The target is an HPt domain-containing protein from Rhizobiales bacterium UBA3134.

Target sequence, possibly one domain of the full protein: MEYSMIELDVLDRNTFGDRQLRDEVLGLFRQQSLELMARLEATTSATDWKISAHKLKGSALGIGAQTVAQLAAQVEQAFFSDNLSSRDAALAPLRRAVEATNREISGLLA

Starting nanobody, numbered sequentially along the chain: DVQLQESGGGLVQAGGSLRLSCAASGSDERIKLVGWWRQAPGKEREFVARIKNSKKITLADSVKGRFTISIDSAENTLALQMNRLKPEDTAVYYCFAFDFRIYWGQGTQVTVSS

Predicted structure:
Amino acid sequence: MEYSMIELDVLDRNTFGDRQLRDEVLGLFRQQSLELMARLEATTSATDWKISAHKLKGSALGIGAQTVAQLAAQVEQAFFSDNLSSRDAALAPLRRAVEATNREISGLLA
Amino acid sequence: DVQLQESGGGLVQAGGSLRLSCAASGSDERIKLVGWWRQAPGKEREFVARIKNSKKITLADSVKGRFTISIDSAENTLALQMNRLKPEDTAVYYCFAFDFRIYWGQGTQVTVSS
């Protein structure tokens, strides 16, 4: 089975080869990445925008989700906009990457 | 970012007790998973005990009945009470936390002499 969104070598290093810990961390990422996306979509604060993007970037790096990490870094550096359409457009690539990553996690945990 | 600091390791005779502590700082969120892993020389790091969602405690079979894990919320510390220690418990003990990222402490040495 091929998993292109997650670099499993990174995850294995960060969990020291503990398969049960690996699976728990993947499950927590799946849940928490959706929480962070919801915060980004709902926030009224430039501070919360930056913090949420930064947390998602770090969480993604920890499991080897390179595409999510790169897109979260771009969102972290972007201006927080008063315009909801502009914010939705800025988040769309990141949302798609999170969804694709979480789909692969669900396959790994099945 | 979370910072983890272990303390309480040392040298103890078989049958003795030690209490490890892990102070956590820097978190503005409820930490979802905390626990202890250990690594003996030449072996892979292995699970000892964890608390999930501040409620669900799991212990490795090898330490059940001897070790107790707890959280002091007021002090924001994770503790491992280790009783009836055996030489095979000799290892570096690592504190673990998951709060959006993986955090490991630096480790504290526990040595149990026969």
């Amino acid at each position: 089975m091929e998993y292109s969104m997650i670099e499993l070598d990174v995850l294995d290093r960060n969990t020291f080869g503990d398969r049960q810990l690996r699976d728990e961390v993947l499950g927590l990422f799946r849940q928490q990445s959706l929480e962070l996306m919801a915060r980004l979509e709902a926030t009224t604060s430039a501070t919360d925008w930056k913090i949420s993007a930064h947390k998602l970037k770090g969480s993604a790096l920890g499991i080897g989700a390179q595409t999510v990490a790169q897109l979260a870094a771009q969102v972290e550096q972007a201006f927080f906009s008063d315009n909801l359409s502009s914010r939705d457009a800025a988040l769309a690539p990141l949302r798609r990457a999170v969804e694709a990553t979480n789909r692969e996690i669900s396959g790994l945990l099945a | 970012d979370v910072q983890l600091q272990e303390s309480g390791g040392g040298l103890v005779q078989a049958g003795g007790s030690l209490r490890l502590s892990c102070a956590a700082s820097g978190s503005d969120e409820r930490i979802k998973l905390v626990g202890w892993w250990r690594q003996a020389p030449g072996k892979e790091r292995e699970f000892v005990a964890r608390i999930k969602n501040s409620k669900k405690i799991t212990l490795a079979d090898s330490v059940k009945g001897r070790f107790t894990i707890s959280i002091d919320s007021a002090e924001n510390t994770l503790a491992l009470q280790m009783n009836r220690l055996k030489p095979e418990d000799t290892a570096v003990y690592y504190c673990f936390a998951f709060d959006f990222r993986i955090y490991w402490g630096q480790g504290t040495q526990v040595t149990v002499s026969s």

All structures and outcomes described here are computed, and none has been checked by experiment.

## Variant 1: E29D

The substitution E29D, in CDR1 of the nanobody, leaves predicted affinity about the same. In the starting design, which serves as the template, Glu29 forms salt bridges with the target's Arg39 and Lys55. Aspartate keeps the charge but is one methylene shorter, and it reaches only Lys55. The binder's Asp28 also loses its salt bridge to Lys55, while its Asp99 gains a backbone hydrogen bond with the target's Gln32. These charged contacts can evidently be rearranged at little cost. The template is unchanged.

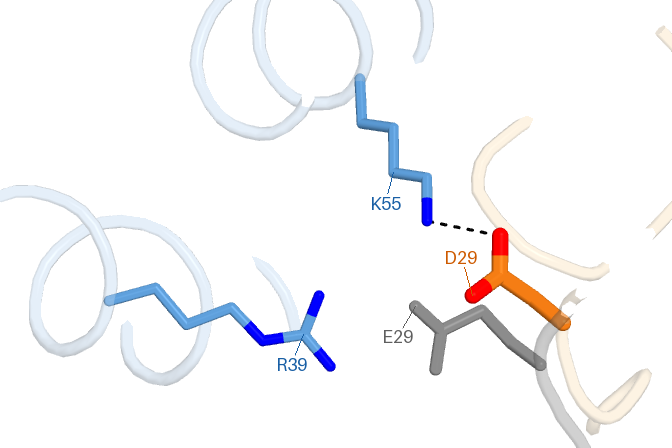
E29D beside the target's Arg39 and Lys55, with the old side chain in gray, the new one in orange and target residues in blue. In every panel, a dashed line is a polar contact in that particular model; the text follows the consensus of the predictions, so the two can differ.

## Variant 2: I102M

With I102M, in CDR3, predicted binding is essentially unchanged. Ile102 rests against the target's Asn14 and Val25, and the longer, more flexible methionine keeps these neighbors and also reaches Thr15. The site accommodates either hydrophobic side chain, but the added contact brings no clear benefit, and the template keeps isoleucine.

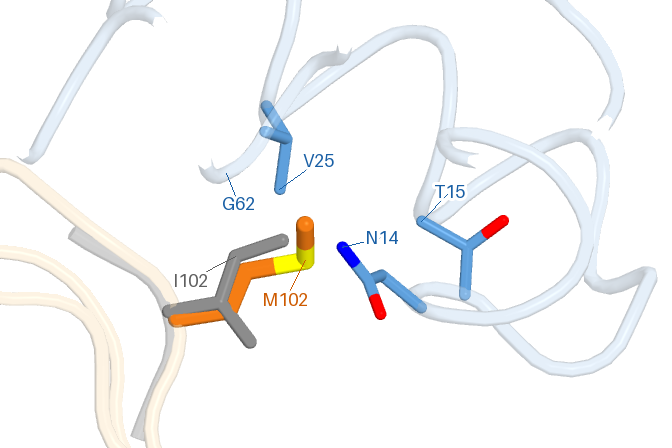
I102M with the target's Asn14, Thr15, Val25 and Gly62.

## Variant 3: K52N and F96L

Combining K52N in CDR2 with F96L at the base of CDR3 makes the modelled interaction weaker. Lys52 forms a salt bridge with the target's Glu24, whereas the shorter, neutral asparagine finds no lasting partner. Leu96 still lies against the target's Leu21, as the phenylalanine does.

CDR1 changes too: Glu29 loses its salt bridges, Lys32 leaves the target's Leu28, and Arg30 pairs with the target's Glu35 while coming close to the like-charged Arg39. The cost cannot be divided between the substitutions from this variant, and neither is kept.

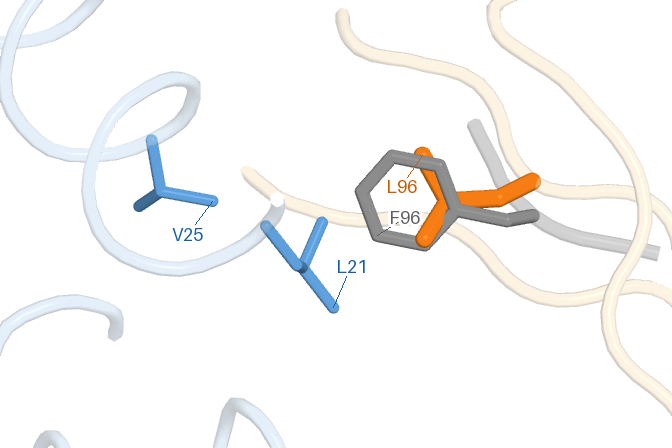
F96L with the target's Leu21 and Val25.

## Variant 4: F96I and R101T

Predicted affinity is much lower for the CDR3 pair F96I and R101T. Isoleucine only grazes the target's Leu21, which Phe96 packs against. Threonine likewise only brushes the target's Gly58 and Gly62, where the long Arg101 lies along Gly58. The binder's Ile102 also loses the target's Asn14, and framework Trp104 loses its hydrogen bond to that residue's backbone. Both replacements are smaller and branch close to the backbone, so insufficient reach is a plausible cause at either site. Both are discarded.

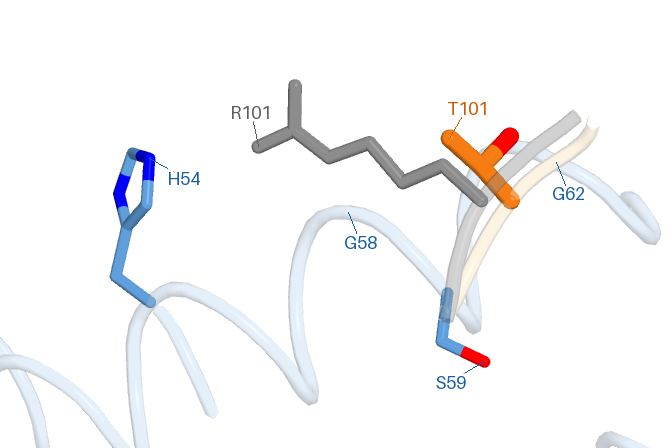
R101T with the target's His54, Gly58, Ser59 and Gly62.

## Variant 5: R101M

R101M on its own makes no appreciable difference to predicted affinity. Methionine covers the target's Gly58 as arginine does, although the binder's Ile102 slips off the target's Asn14. A glycine in a helix leaves a flat surface for a long side chain to lie across, which suggests that Arg101 contributes through its aliphatic stem more than its charge. Arginine stays in the template.

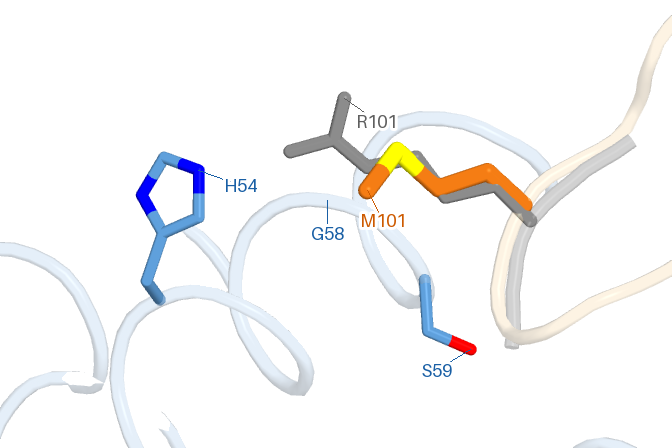
R101M with the target's His54, Gly58 and Ser59.

## Variant 6: D28E and F100T

Predicted binding is weaker when D28E in CDR1 accompanies F100T in CDR3. Glu28 has the same charge as aspartate but does not maintain the salt bridge to the target's Lys55, and the binder's Glu29 loses the target's Arg39.

Phe100 spreads its ring across the target's Gln32, Leu36 and Lys55. Polar residues like glutamine and lysine have hydrocarbon stems that make useful packing surfaces. Threonine keeps a backbone hydrogen bond with the target's Ser59 and sits against that residue, but gives up the ring's contacts. Either substitution could contribute, and the template takes neither.

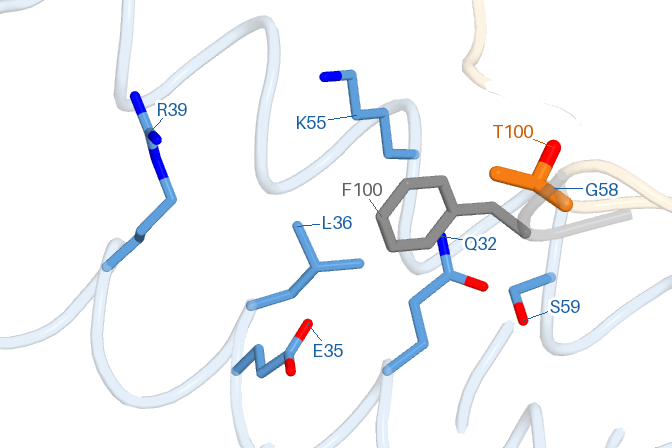
F100T with target residues including Gln32, Leu36, Lys55 and Ser59.

## Variant 7: L33Y and I102F

With L33Y in CDR1 and I102F in CDR3, predicted affinity decreases. Leu33 contacts the target's Leu28; tyrosine adds Leu21 and Glu24, with a hydrogen bond to the latter. Phe102 extends beyond the target's Asn14 and Val25 to Thr15, Gly62 and Ile63, while the binder's Lys32 comes away from Leu28.

The broader contacts do not explain the decline. The rings may crowd sites sized for aliphatic residues, and touching more of the target need not mean fitting it better. The pair is dropped.

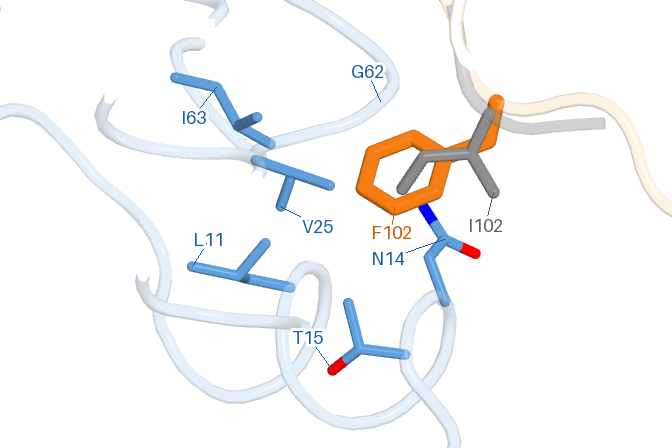
I102F with target residues including Asn14, Thr15, Val25, Gly62 and Ile63.

## Variant 8: E29I

The modelled interaction is about as strong with E29I as with the template. Isoleucine cannot replace the salt bridges from Glu29 to the target's Arg39 and Lys55, and it makes no persistent contact of its own. The bridge from the binder's Asp28 to Lys55 disappears too. Together with E29D, this suggests that these ion pairs contribute little overall, as is common when water competes for the charges. Glu29 remains.

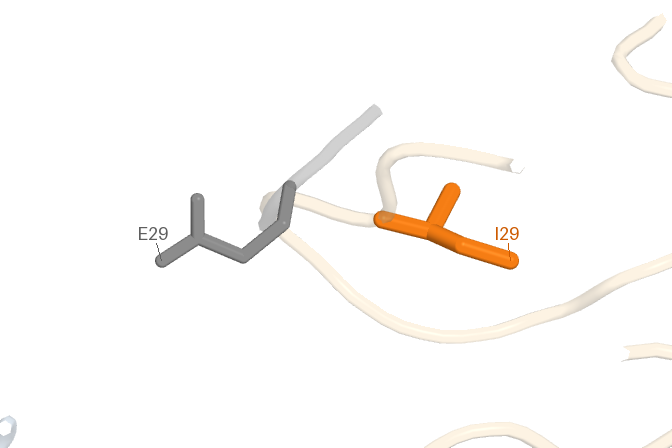
E29I, with the old binder superimposed on the new pose and no target residue near enough to draw.

## Variant 9: D28Y and F96Y

D28Y together with F96Y makes predicted binding much weaker. Tyr28 loses the aspartate's salt bridge to the target's Lys55 without settling against anything else, and the binder's Glu29 loses its bridges as well. Tyr96 still meets the target's Leu21, but framework Trp37 no longer hydrogen-bonds to the target's Asp18.

Because the CDR1 salt bridges are expendable in E29I, their loss is an unlikely full explanation. A hydroxyl at position 96 may sit poorly in hydrophobic surroundings, though this pair does not isolate it. The template stands.

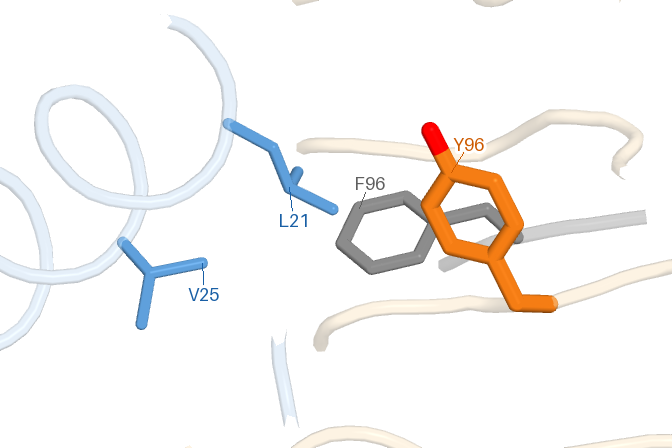
F96Y with the target's Leu21 and Val25.

## Variant 10: K52N

Made alone, K52N causes a large decrease in predicted affinity. Asparagine only skims the target's Glu24, with which lysine forms a salt bridge. The binder's Arg50 gains contact with the target's Gln20, but Ile102 and Trp104 lose their hold on the target's Asn14, suggesting a wider shift in the pose.

Lysine is retained, perhaps suiting this acidic neighborhood through both length and charge. The contacts do not explain why the drop is greater here than when F96L is also present.

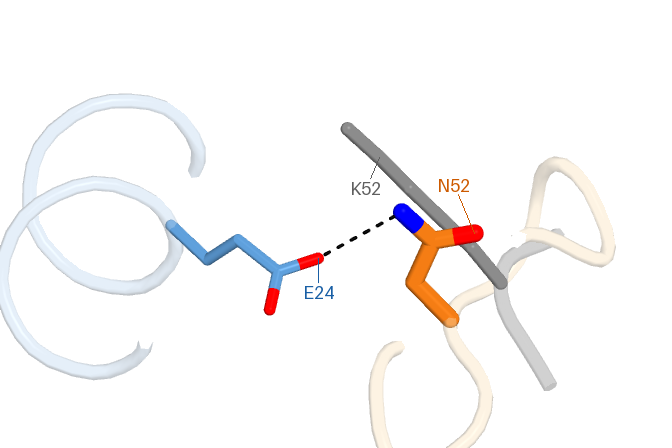
K52N with the target's Glu24.

## Variant 11: K52E and F100L

The modelled interaction gets much weaker with K52E and F100L. Glu52 places a negative charge near the target's Glu24, turning attraction into likely repulsion. Leu100 still contacts the target's Gln32 and Lys55 but loses Leu36 and the backbone hydrogen bond to Ser59. In CDR1, Asp28 also parts from Lys55, and Glu29 from the target's Arg39. Charge reversal and loss of the ring are both credible causes, and neither substitution is carried forward.

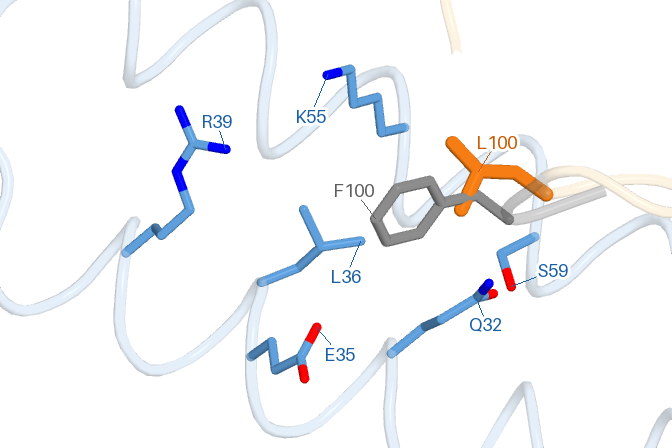
F100L with target residues including Gln32, Leu36, Lys55 and Ser59.

## Variant 12: T58K and F100Y

Predicted affinity increases with T58K in CDR2 and F100Y in CDR3. Neither threonine nor lysine at binder position 58 has a consistent target contact here. Tyr100 reproduces the phenylalanine's packing against the target's Gln32, Leu36 and Lys55 and its backbone hydrogen bond to Ser59. A hydroxyl may suit these partly polar surroundings, but the contacts do not reveal the source of the gain.

The binder's Lys52 loses its salt bridge to the target's Glu24, so that particular bond is probably not the whole reason lysine is favored there. This variant becomes the template.

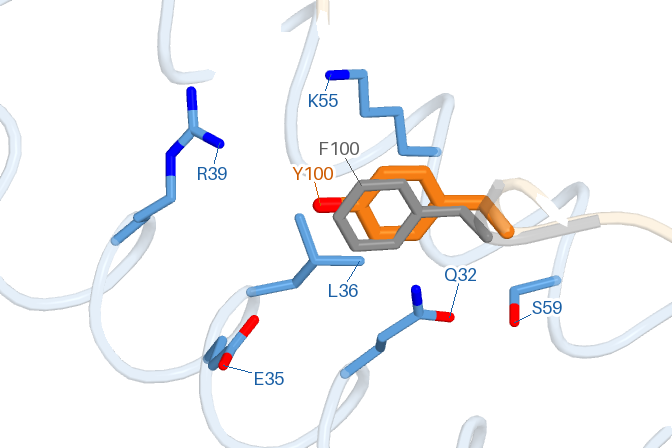
F100Y with target residues including Gln32, Leu36, Lys55 and Ser59.

## Variant 13: F98V and Y100L

Against the new template, predicted affinity is far lower with F98V and Y100L, both in CDR3. Phe98 spans the target's Val25 and Leu28, whereas valine reaches only Leu28. Leu100 retains the target's Lys55 but loses Gln32, Leu36 and the backbone hydrogen bond to Ser59.

The binder's Lys52 regains its bridge to the target's Glu24 and framework Phe47 meets the target's Gln20, without making up the difference. Removing both rings probably leaves too little side chain to cover these helices. Neither substitution is adopted.

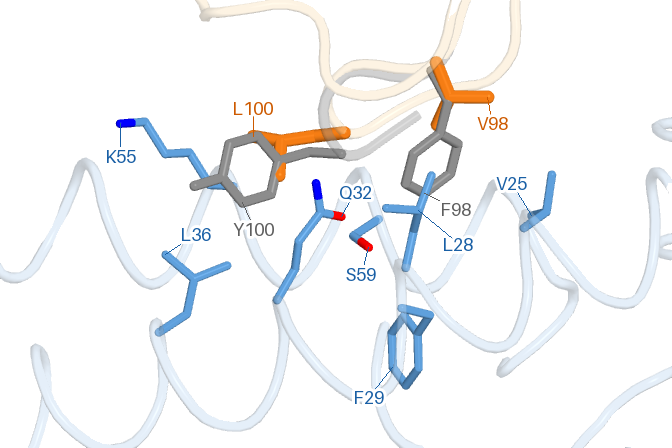
Y100L and F98V with target residues including Val25, Leu28, Gln32, Leu36, Lys55 and Ser59.

## Variant 14: F98Y and I102M

F98Y combined with I102M makes predicted binding stronger. Tyr98 preserves the ring's contacts with the target's Val25 and Leu28. Met102 keeps the target's Asn14 and Val25 and adds Thr15 and Gly62. In CDR1, Lys32 gains a hydrogen bond to the target's Gln32 and Leu33 meets the target's Glu24, while in CDR3 Tyr100 leaves the target's Leu36.

Since I102M is neutral in the starting design, the gain may come from the tyrosine or from the combination; F98Y is not tested alone. Both enter the template.

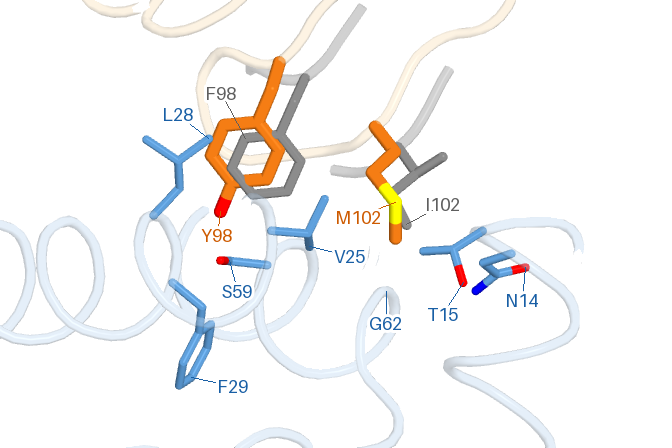
I102M and F98Y with target residues including Asn14, Thr15, Val25, Leu28, Ser59 and Gly62.

## Variant 15: D99P

The modelled interaction gets stronger with D99P, in CDR3. Aspartate and proline both make only glancing contact with the target's Gln32, so direct contact offers little explanation. The binder's Arg101 now also lies against the target's Ser59, while Phe47 and Lys58 stop packing against the target's Gln20.

Proline restricts backbone rotation, and between Tyr98 and Tyr100 it may hold the loop in a shape that presents both rings well. Removing the negative charge could also help. Pro99 joins the template.

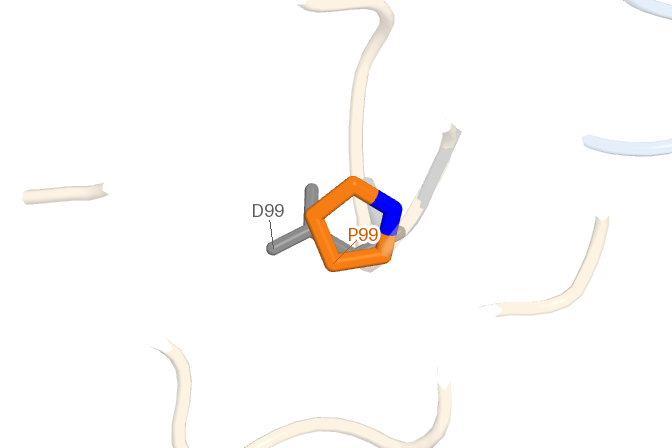
D99P, with no target residue close enough to be shown.

## Variant 16: R50Q and Y98R

Predicted affinity decreases sharply with R50Q in CDR2 and Y98R in CDR3. In the template, Arg50 forms a salt bridge with the target's Glu24, and Tyr98 sits against the target's Leu28 and hydrogen-bonds to Ser59. The variant yields no reliable model of the complex, so its contacts cannot be interpreted. Neutralizing a partner of Glu24 and placing a charge on a hydrophobic surface are both plausible liabilities. The template is kept.

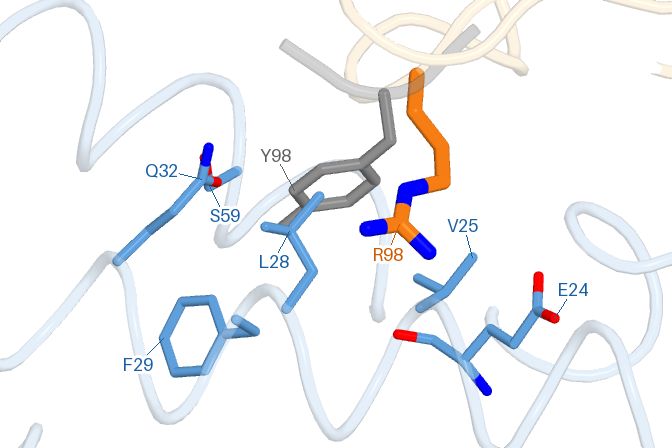
Y98R with target residues including Glu24, Val25, Leu28 and Ser59.

## Variant 17: P99G

With P99G, predicted binding is much weaker. Glycine, like proline, scarcely contacts the target's Gln32. The changes appear in CDR1, where Asp28 loses its bridge to the target's Lys55, Glu29 loses its bridge to Arg39, and Lys32 pairs with the target's Glu35.

Glycine also lacks the original aspartate's charge, so charge removal alone is unlikely to account for proline's advantage. Backbone restraint fits all three residues better, glycine being the most flexible. Proline stays.

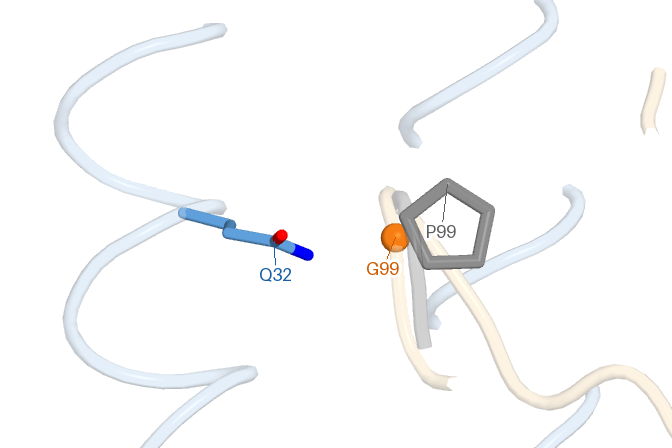
P99G with the target's Gln32.

## Variant 18: D28Y and K32R

Predicted affinity is lower for the CDR1 pair D28Y and K32R. Tyr28 again finds no stable contact in place of the salt bridge to the target's Lys55. Arg32 keeps the lysine's packing on the target's Leu28 and hydrogen bond to Gln32, and adds a salt bridge to Glu35. Meanwhile the binder's Glu29 separates from the target's Arg39 and Lys55. The loop may be seated less well despite the new ion pair, but either substitution could be responsible. Neither is kept.

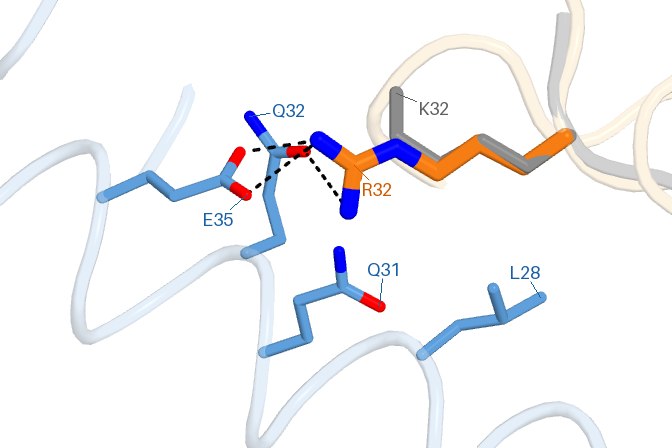
K32R with the target's Leu28, Gln31, Gln32 and Glu35.

## Variant 19: Y100T

Y100T makes the modelled interaction weaker. Threonine keeps the contact with the target's Gln32 and the backbone hydrogen bond to Ser59, but no longer reaches Lys55. This single substitution isolates position 100 and suggests that the ring's broad packing surface matters even when the backbone bond survives, consistent with the earlier threonine and leucine variants. Tyrosine is retained.

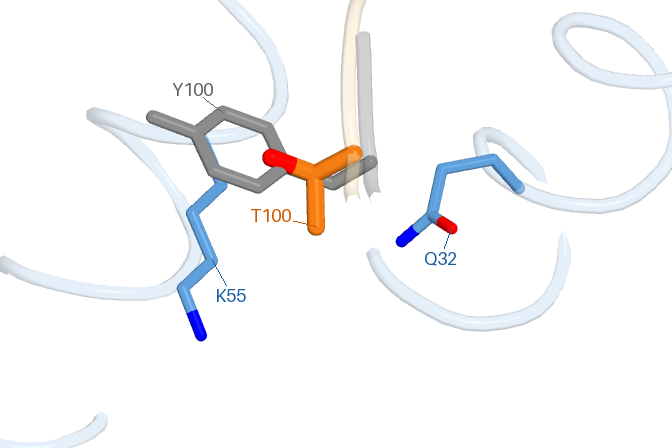
Y100T with the target's Gln32 and Lys55.

## What the predictions favor

The best design is variant 15, carrying T58K, F98Y, D99P, F100Y and I102M. Its predicted affinity is much higher than that of the starting nanobody, and its interface is modelled with confidence.

Final sequence: DVQLQESGGGLVQAGGSLRLSCAASGSDERIKLVGWWRQAPGKEREFVARIKNSKKIKLADSVKGRFTISIDSAENTLALQMNRLKPEDTAVYYCFAYPYRMYWGQGTQVTVSS

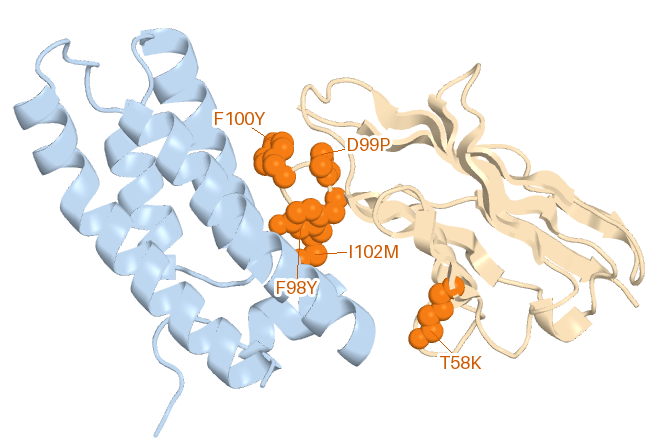
The final complex, with the target in pale blue, the binder in pale orange and side chains that differ from the start as orange spheres.

The predictions favor a CDR3 with aromatic rings on either side of a proline. Tyr98 covers the target's Leu28 and hydrogen-bonds to Ser59, while Tyr100 lies across Gln32 and Lys55. Binder position 101 appears to need length more than charge against the target's Gly58, and position 102 suits methionine or isoleucine near Asn14 and Val25. Phe96 is best left against the target's Leu21, although its replacements are only tested in pairs.

Around this loop, the models favor keeping Arg50 and Lys52 positive near the target's Glu24, with Lys58 in CDR2 hydrogen-bonding to Gln20 in the final structure. Framework Trp37, Arg45 and Trp104, none of them varied, engage the target from Asn14 to Leu21. In CDR1, Lys32 and Leu33 rest on the target's Leu28, and position 29 tolerates losing its charge. Asp28 is the cautious choice, since every pair that replaces it fares worse.

The changes to avoid, by these predictions, are glycine at binder position 99, asparagine or an acid at 52, smaller non-aromatic residues in place of the CDR3 rings, and bulky rings introduced together at 33 and 102.